Client: The target is a CbrC family protein from Hymenobacter: METPPVFFYNPNAYKLGIIEAQTIVCECCGKTRPFRYTGNLYCEADPDDLCPWCIADGTAAAKYDGSFVADFEGINPNPNEASVQLSAASTAQVSSRTPGYASWQDDVWLGHCGEACIFLGYVGSQELAPIWNEVQPDAVASGWGEENIRDHMHKDGNMTGYLFRCQHCGQHRLHVDAN

The starting binder is a nanobody (VHH), with both chains numbered sequentially: EVQLVESGGGLVQPGGSLRLSCAASGFTFGDYDLIHWVRRAPGKGEELVARILLYDRRTYYADSVKGRFTISADISKNTAYLQMNSLRVEDTAVYYCARKRLSVDIDDLGSSTQHWGQGTLVTVSS

Modelled complex:
């Protein structure tokens, strides 16, 4: 039995159910595997059963010419604000070798300090309380209402938070969307 | 007990080389560790010299040391290194190893750990 891969940019993927315990025949490699990726791969094909091994080694993204993430935050229309030009190494690792996260809209992968952030998981107001001062600017910028996010958001709700942490300085970043 | 112990400092002439070591005990280096070398010259503040992310060995160097210094790590020895070549008088400082580890546990969002060694003196003098 091979040890299942661990993902630096999505360390909680198994705990969150993004990778679930389910025996499949992986469409990518053809092997019988005890884990199934439940998320999306943005590509023209429509592969259904993918194993985490084919994600981690980049085989799935290469075979289907796909990406596990729709966009990165580094796109900033204001030329004087840091359009976070994330390193090619970190964005390639996220887009080609990291399972994506489920979101109501197309997922966005946040960056900080010139690198892609680590995705931690789904959060609501309760989980954000200890780190509110760190994420409050993102909550304001989200357009969903700072007080709604601070006081009334639930990780399982129709409005959901997606929490990221900078791999260099430890700053938390928050993405919010809704159904 | 968690410790970082630097070694390899000493007196060297300009143009010489030294290799600093930072041996960790009480914990094992892992993918979410950032290892820093920081120096403090007499009468100066702290300067980040080099940093390595252990996940993929990505590195950062201060402009003052680029091309002369190399940071590395050997996970099996639980040790980080700073190879210093072409040393200059202005490299004279106490060099500290620091380790920062970020919690990525969804159940422990606000935690991080930072440890410093006690430093090793590097003197570059003719």
């Amino acid at each position: 039995m091979e040890t299942p891969p661990v993902f630096f940019y999505n360390p909680n993927a198994y705990k969150l159910g993004i990778i679930e315990a389910q025996t499949i025949v992986c469409e990518c490699c053809g092997k019988t595997r005890p884990f199934r990726y439940t998320g999306n791969l943005y590509c023209e094909a429509d592969p259904d059963d993918l194993c985490p091994w084919c994600i981690a080694d980049g085989t799935a993204a290469a075979k289907y010419d796909g990406s596990f993430v729709a966009d990165f935050e580094g796109i900033n229309p204001n030329p004087n604000e840091a359009s976070v030009q994330l390193s090619a190494a970190s964005t390639a690792q996220v887009s080609s070798r990291t399972p994506g996260y489920a979101s109501w809209q197309d997922d966005v992968w946040l960056g900080h300090c010139g690198e892609a952030c680590i995705f931690l998981g789904y959060v609501g107001s309760q989980e954000l309380a200890p780190i509110w001062n760190e994420v409050q600017p993102d909550a304001v910028a989200s357009g969903w209402g700072e007080e709604n996010i601070r006081d009334h958001m639930h990780k399982d709700g129709n409005m959901t938070g997606y929490l990221f942490r900078c791999q260099h300085c430890g700053q938390h970043r928050l993405h919010v969307d809704a159904n | 007990e968690v410790q970082l112990v630097e070694s390899g400092g000493g007196l060297v002439q300009p143009g010489g080389s030294l290799r600093l070591s930072c041996a960790a005990s009480g914990f094992t280096f892992g993918d979410y560790d950032l290892i820093h070398w920081v120096r403090r010259a007499p009468g100066k503040g702290e300067e980040l010299v080099a940093r390595i992310l252990l996940y993929d060995r990505r590195t950062y160097y201060a402009d003052s040391v680029k091309g002369r210094f190399t940071i590395s790590a050997d996970i099996s020895k639980n040790t980080a290194y700073l190879q210093m070549n072409s040393l200059r008088v202005e490299d004279t400082a106490v060099y500290y190893c620091a380790r920062k580890r970020l919690s990525v546990d969804i159940d422990d969002l606000g935690s991080s750990t930072q440890h410093w060694g006690q430093g090793t003196l590097v003197t570059v003098s003719s």

Consultant: All structures and binding effects discussed here are computed predictions rather than measurements.

Client: What do the binder mutations Tyr32His, Leu34Ala, Tyr55Phe and Ser111Asp do together?

Consultant: The variant is predicted to bind worse. In CDR1, His32 keeps target Phe8 and Pro11 but loses Ile118 and a hydrogen bond to the Phe8 backbone, while Ala34 lets go of target His168. In CDR2, Phe55 lacks the hydroxyl that bonds to target Gln93, and in CDR3, Asp111 loses a backbone hydrogen bond to target Arg165. Any of these could contribute.

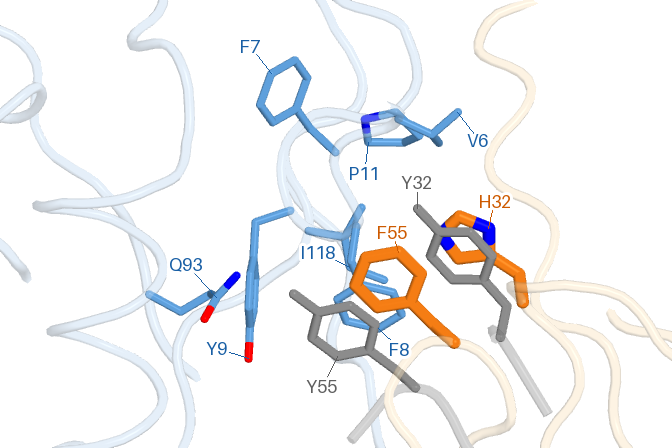
Tyr32His and Tyr55Phe near target Phe8, Pro11 and Gln93, with old side chains gray, new ones orange and target residues blue. Each close-up shows one of several predicted models, with close polar atoms joined by dashes; the text goes by what most predictions agree on, which may be fewer bonds.

Client: What about Tyr55Phe with Ile106Val?

Consultant: This is a poorer predicted binder than the start. Phe55 still lies against target Phe8 but meets Gln93 without a hydrogen bond. In CDR3, the shorter Val106 leaves target Leu120 and Gly121 for Lys15, possibly giving up useful hydrophobic packing.

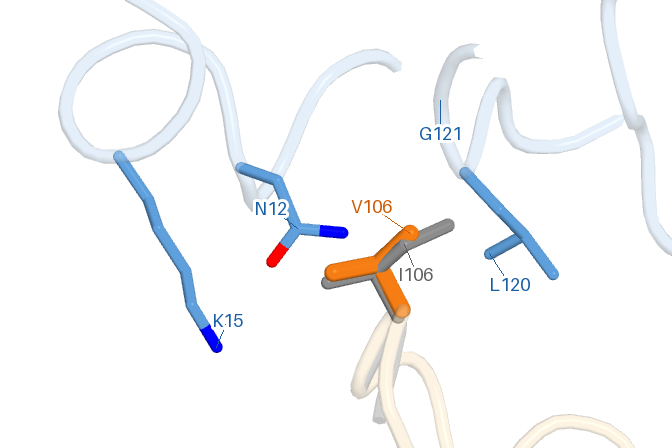
Ile106Val with target Lys15, Leu120 and Gly121.

Client: And Tyr32Trp with Lys100Phe?

Consultant: The pair is predicted to bind better and becomes the best design so far. Trp32 covers target Phe8, Pro11 and Ile118, though without tyrosine's hydrogen bond. In CDR3, Lys100 only grazes target His168 and Cys169, whereas Phe100 rests on Gly170. Binder Arg51 gains contact with target His168, and binder Arg58 loses its salt bridge to target Glu115. Added nonpolar surface may explain the gain, but neither mutation is isolated.

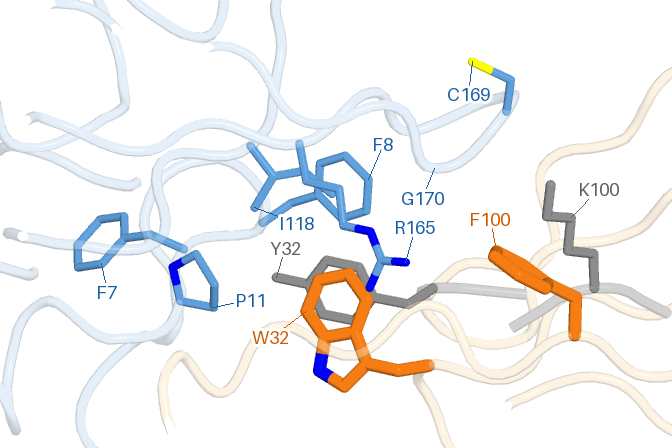
Tyr32Trp and Lys100Phe with target Phe8, Pro11, Ile118 and Gly170.

Client: From there, how do Trp32Phe, Tyr55Phe, Phe100Ile and Ile106Val fare?

Consultant: They bring a predicted loss. Phe32 keeps target Phe8 but trades Pro11 and Ile118 for Val6 and Phe7, and Phe55 adds target Gln93. Ile100 has no lasting contact, while Val106 retains target Leu120 but loses Gly121, Val123 and Glu127. Shrinking several side chains at once may loosen the fit.

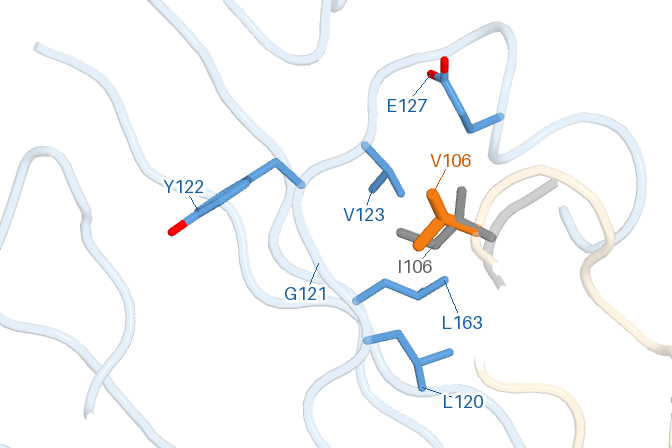
Ile106Val with target Leu120, Gly121, Val123 and Glu127.

Client: What happens with Leu34Asp and Arg58Lys?

Consultant: The predicted loss is large. Beforehand, Leu34 sits against target His168, and Arg58 in CDR2 touches target Phe8 and hydrogen-bonds to Gln167. The variant cannot be placed reliably on the target, so its contacts are unknown. Burying a charge where leucine sits is one plausible cost.

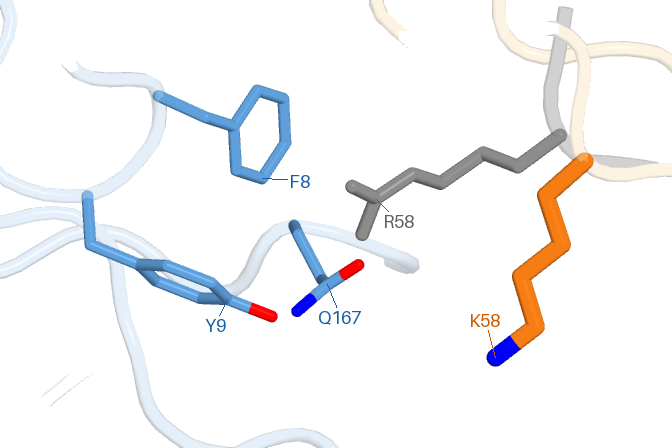
Arg58Lys with target Phe8, Tyr9 and Gln167.

Client: And Phe100Ile alone?

Consultant: That is a predicted gain, and it is carried forward. The side chain's contact moves from target Gly170 to Cys169. A compact, branched hydrophobic group may suit this spot better than a ring. The earlier loss involving Ile100 therefore probably reflects the accompanying mutations.

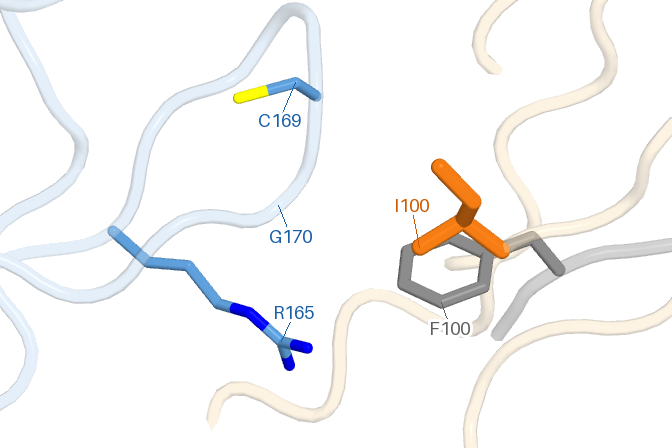
Phe100Ile with target Arg165, Cys169 and Gly170.

Client: What does Arg58Ala do?

Consultant: It is predicted to bind far worse. In the best design so far, Arg58 leans on target Phe8, and with alanine no dependable binding arrangement emerges. That contact alone hardly explains so large an effect.

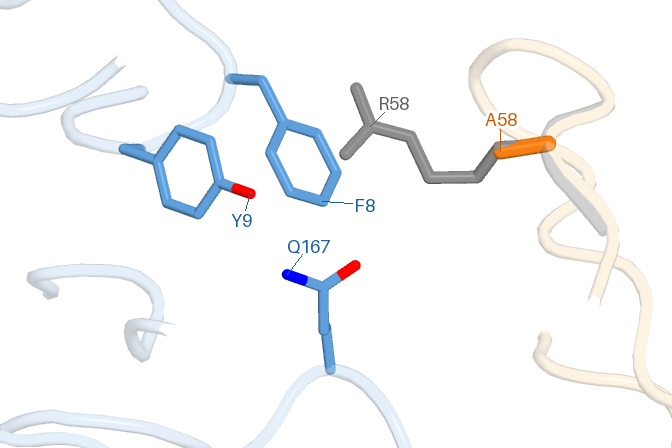
Arg58Ala, laid onto the earlier design's pose, with target Phe8, Tyr9 and Gln167.

Client: How about Arg58His?

Consultant: This too is a much poorer predicted binder. Its position on the target is uncertain, so there is no telling whether the histidine ring can replace arginine against target Phe8.

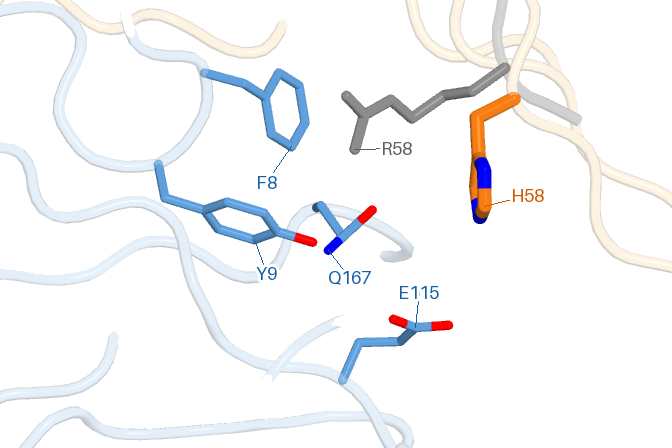
Arg58His with target Phe8, Tyr9, Glu115 and Gln167.

Client: What if Trp32His accompanies Arg58Ala?

Consultant: The variant is predicted to bind worse than the best design so far. His32 holds target Phe8 but loses Pro11 and Ile118, and Ala58 makes no stable contact. The binder shifts, and its Ile100 leaves target Cys169. The loss is milder than with Arg58Ala alone, suggesting that the needs of position 58 depend on the rest of the binder.

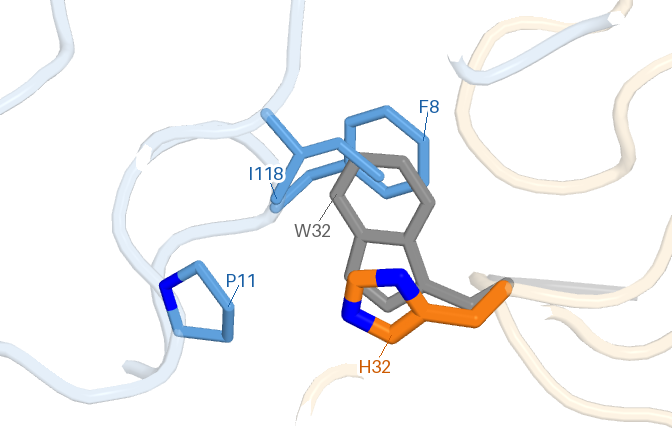
Trp32His with target Phe8, Pro11 and Ile118, the old binder laid onto the new pose.

Client: And Trp32Met?

Consultant: A predicted loss follows. Methionine reaches target Phe8 but not Pro11 or Ile118, and binder Asp105 loses its salt bridge to target Lys15. A narrow, flexible chain probably covers this nonpolar patch less well than tryptophan's broad rings.

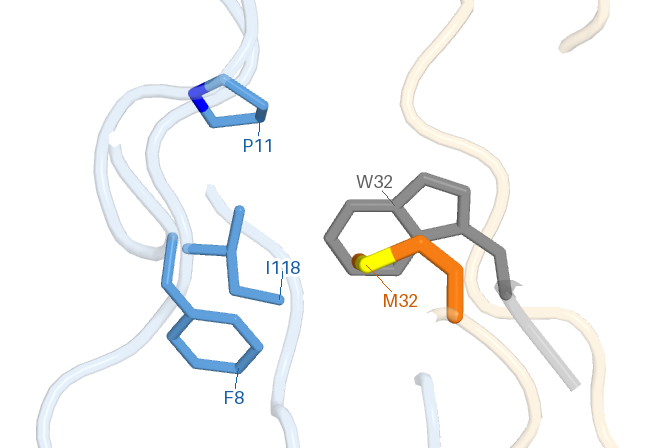
Trp32Met with target Phe8, Pro11 and Ile118.

Client: What comes of Ser103Ala?

Consultant: Predicted binding is about the same, so serine stays. This CDR3 residue bonds through its backbone to target Arg165, whereas alanine only brushes Arg165 and Leu120. The serine hydroxyl appears dispensable.

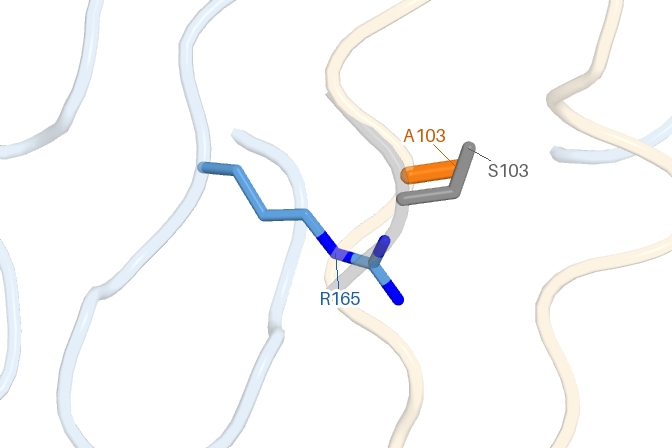
Ser103Ala with target Arg165.

Client: What about Arg51Ser?

Consultant: It is predicted to bind much worse. Arg51, in CDR2, both lies against target His168 and hydrogen-bonds to it. The variant has no trustworthy modelled placement, but serine is probably too short to do either job.

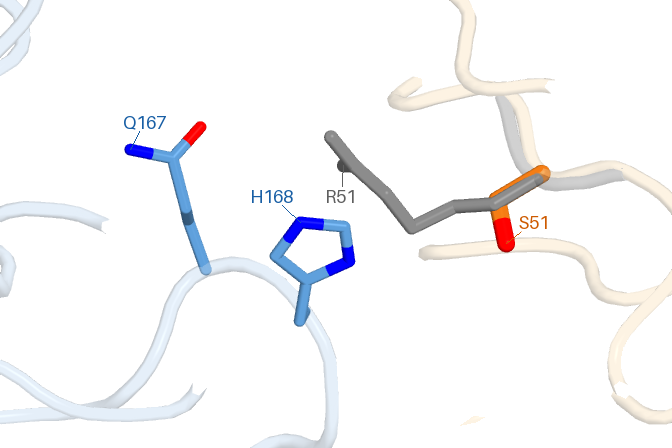
Arg51Ser, laid onto the earlier design's pose, with target Gln167 and His168.

Client: And Leu102Asp with Ser103Arg?

Consultant: Together they cause a large predicted loss. In CDR3, Leu102 nestles against target Arg165 and Gln167, beside the backbone hydrogen bond from binder Ser103. The new contacts cannot be assigned with confidence. Aspartate might look like a partner for target Arg165, but losing leucine's packing or crowding in an arginine could outweigh any attraction.

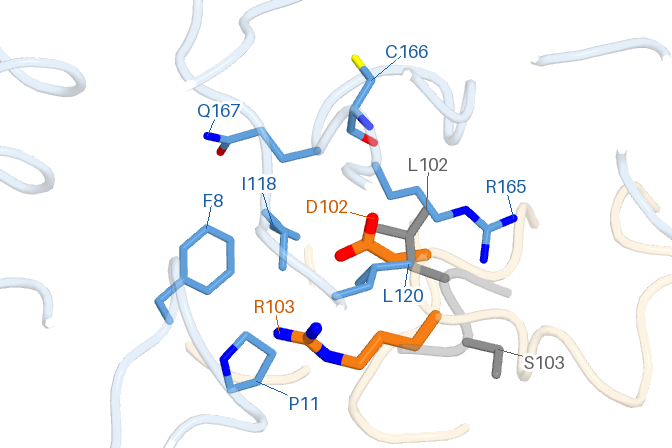
Leu102Asp and Ser103Arg, laid onto the earlier design's pose, with target Ile118, Arg165 and Gln167.

Client: How do Arg58Ala, Ser103Ala, Ile106Val and Ser112Ala do together?

Consultant: This variant is a better predicted binder and becomes the best design so far. Ala58 leaves target Phe8 and just skims His168, while Ala103 exchanges its bond to target Arg165 for packing against Pro11. Val106 keeps target Leu120, Gly121 and Val123 but drops Glu127. Position 112, in CDR3, has no persistent contact either way.

Elsewhere, binder Trp32 loses target Ile118 but gains Val6 and a hydrogen bond to the Phe8 backbone. Binder Arg51 now bonds to the backbone of target His168, which binder His36 releases. These rearrangements may explain why Ala58 is tolerated here, although no single mutation can take the credit.

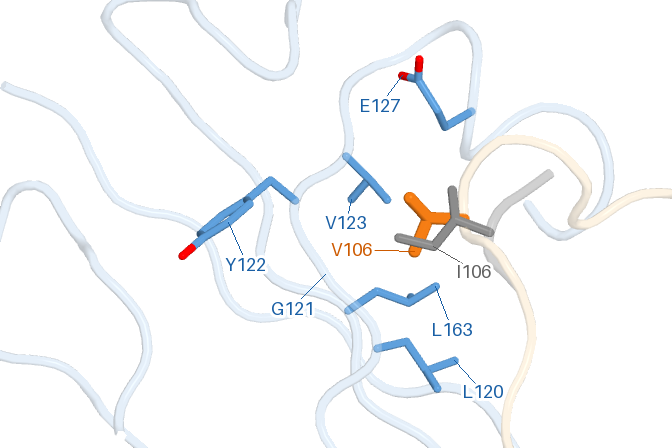
Ile106Val with target Leu120, Gly121, Val123 and Glu127.

Client: On that design, what do Trp32His and Arg101His do?

Consultant: They leave predicted binding essentially unchanged and are not kept. His32 loses target Val6 but preserves Phe8, Pro11 and the hydrogen bond to the Phe8 backbone. Position 101, in CDR3, bonds to target Arg165 through its own backbone, which histidine also supplies.

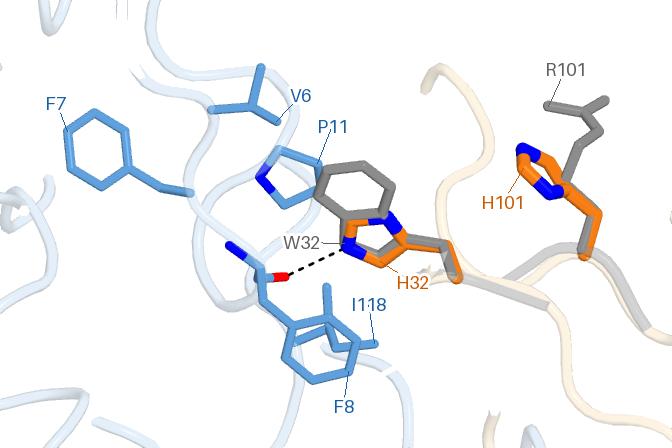
Trp32His and Arg101His with target Val6, Phe8 and Pro11.

Client: And Asp56Asn with Arg101His?

Consultant: That pair is predicted to bind worse. His101 again keeps its backbone bond, while Asn56, in CDR2, loses a faint contact with target Gln167. Binder Leu53 also leaves Gln167, and binder Val104 loses its backbone hydrogen bond to target Asn12. The previous variant points suspicion at Asp56Asn, without isolating it.

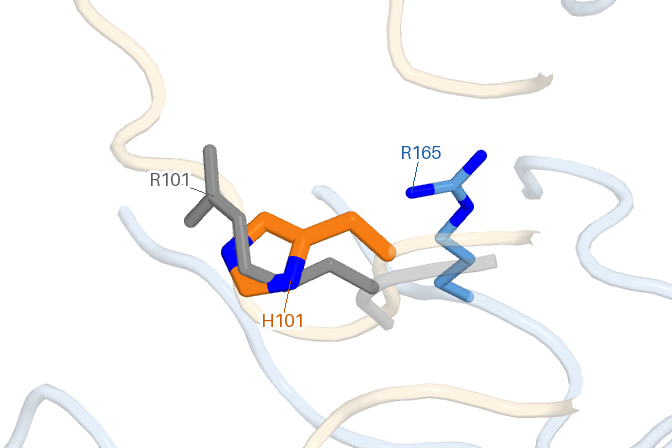
Arg101His with target Arg165.

Client: What about Leu102Tyr with Gly110Leu?

Consultant: The result is a far poorer predicted binder. Leu102 fits against target Ile118, Arg165 and Gln167, and Gly110, also in CDR3, lightly touches target Pro130. No convincing complex emerges for the variant. Tyrosine may be too bulky, or the loop may need glycine's flexibility.

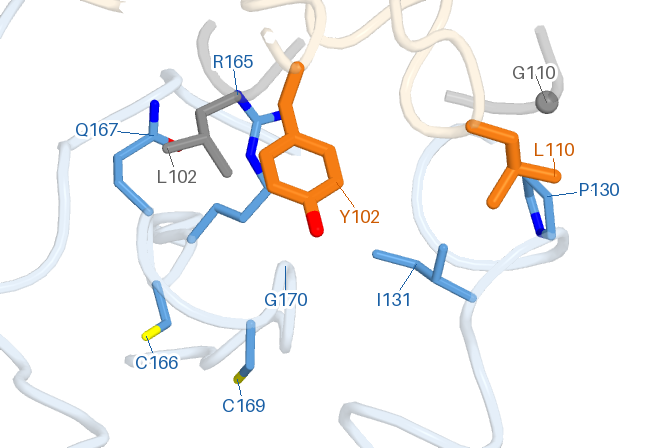
Leu102Tyr and Gly110Leu with target Pro130, Ile131, Arg165 and Gln167.

Client: And Leu34Asn with Tyr55Met?

Consultant: They give a predicted loss. Asn34 swaps packing against target His168 and Cys169 for a hydrogen bond to the Gln167 backbone, while Met55 still meets target Phe8. Binder Arg51 and Leu102 lose their hydrogen bonds to target His168 and Arg165, respectively. The new polar contact apparently does not repay what is lost.

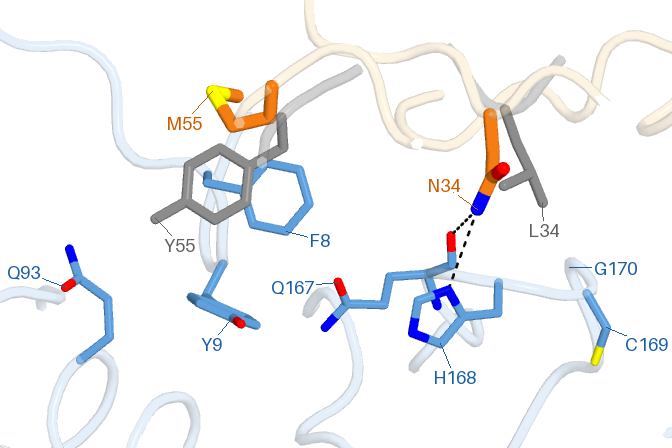
Leu34Asn and Tyr55Met with target Phe8, Gln167, His168 and Cys169.

Client: Which design is best overall?

Consultant: It carries Tyr32Trp, Arg58Ala, Lys100Ile, Ser103Ala, Ile106Val and Ser112Ala. It is predicted to bind far better than the start, with a confidently modelled interface. Its sequence is: EVQLVESGGGLVQPGGSLRLSCAASGFTFGDWDLIHWVRRAPGKGEELVARILLYDRATYYADSVKGRFTISADISKNTAYLQMNSLRVEDTAVYYCARIRLAVDVDDLGSATQHWGQGTLVTVSS

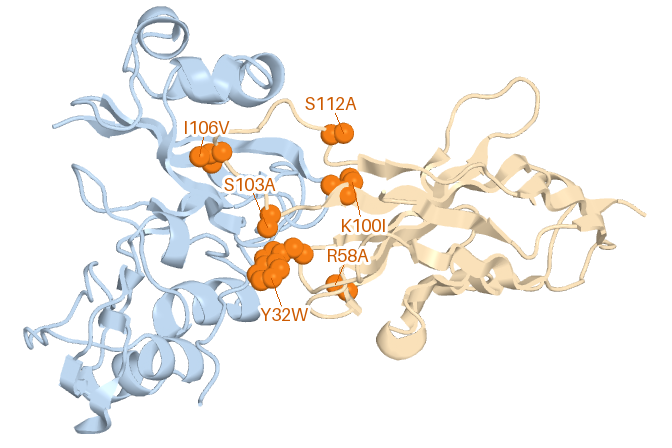
The whole final complex, with the target pale blue, the binder pale orange and side chains that differ from the start as orange spheres.

Client: What does this target want from a binder?

Consultant: The predictions favor ring-shaped side chains around target Phe8 and Pro11. Binder Trp32 covers both, while Leu53 and Tyr55 add packing against Phe8. Histidine at 32 appears tolerable when it keeps Pro11 and the backbone hydrogen bond, but methionine is disfavored. Around target His168, the predictions favor the binder's hydrophobic Leu34 and long, hydrogen-bonding Arg51, with isoleucine preferred to phenylalanine at 100.

In CDR3, they favor aliphatic packing: Leu102 against target Ile118, Arg165 and Gln167, Val106 against target Leu120 and Val123, and Leu109 against target Ile131 and Leu163. The loop's backbone bonds to target Arg165 and Asn12. Binder Asp105 and Asp107 pair with target Lys15 and Lys155, though no variant changes those acids or Leu109.

The predictions argue against shortening Arg51 to serine and, from combined mutations only, against small or polar residues at 34, replacing Tyr55, and charge or extra bulk at 102. Position 58 needs caution, since alanine there is a large predicted loss alone yet belongs to the best predicted combination.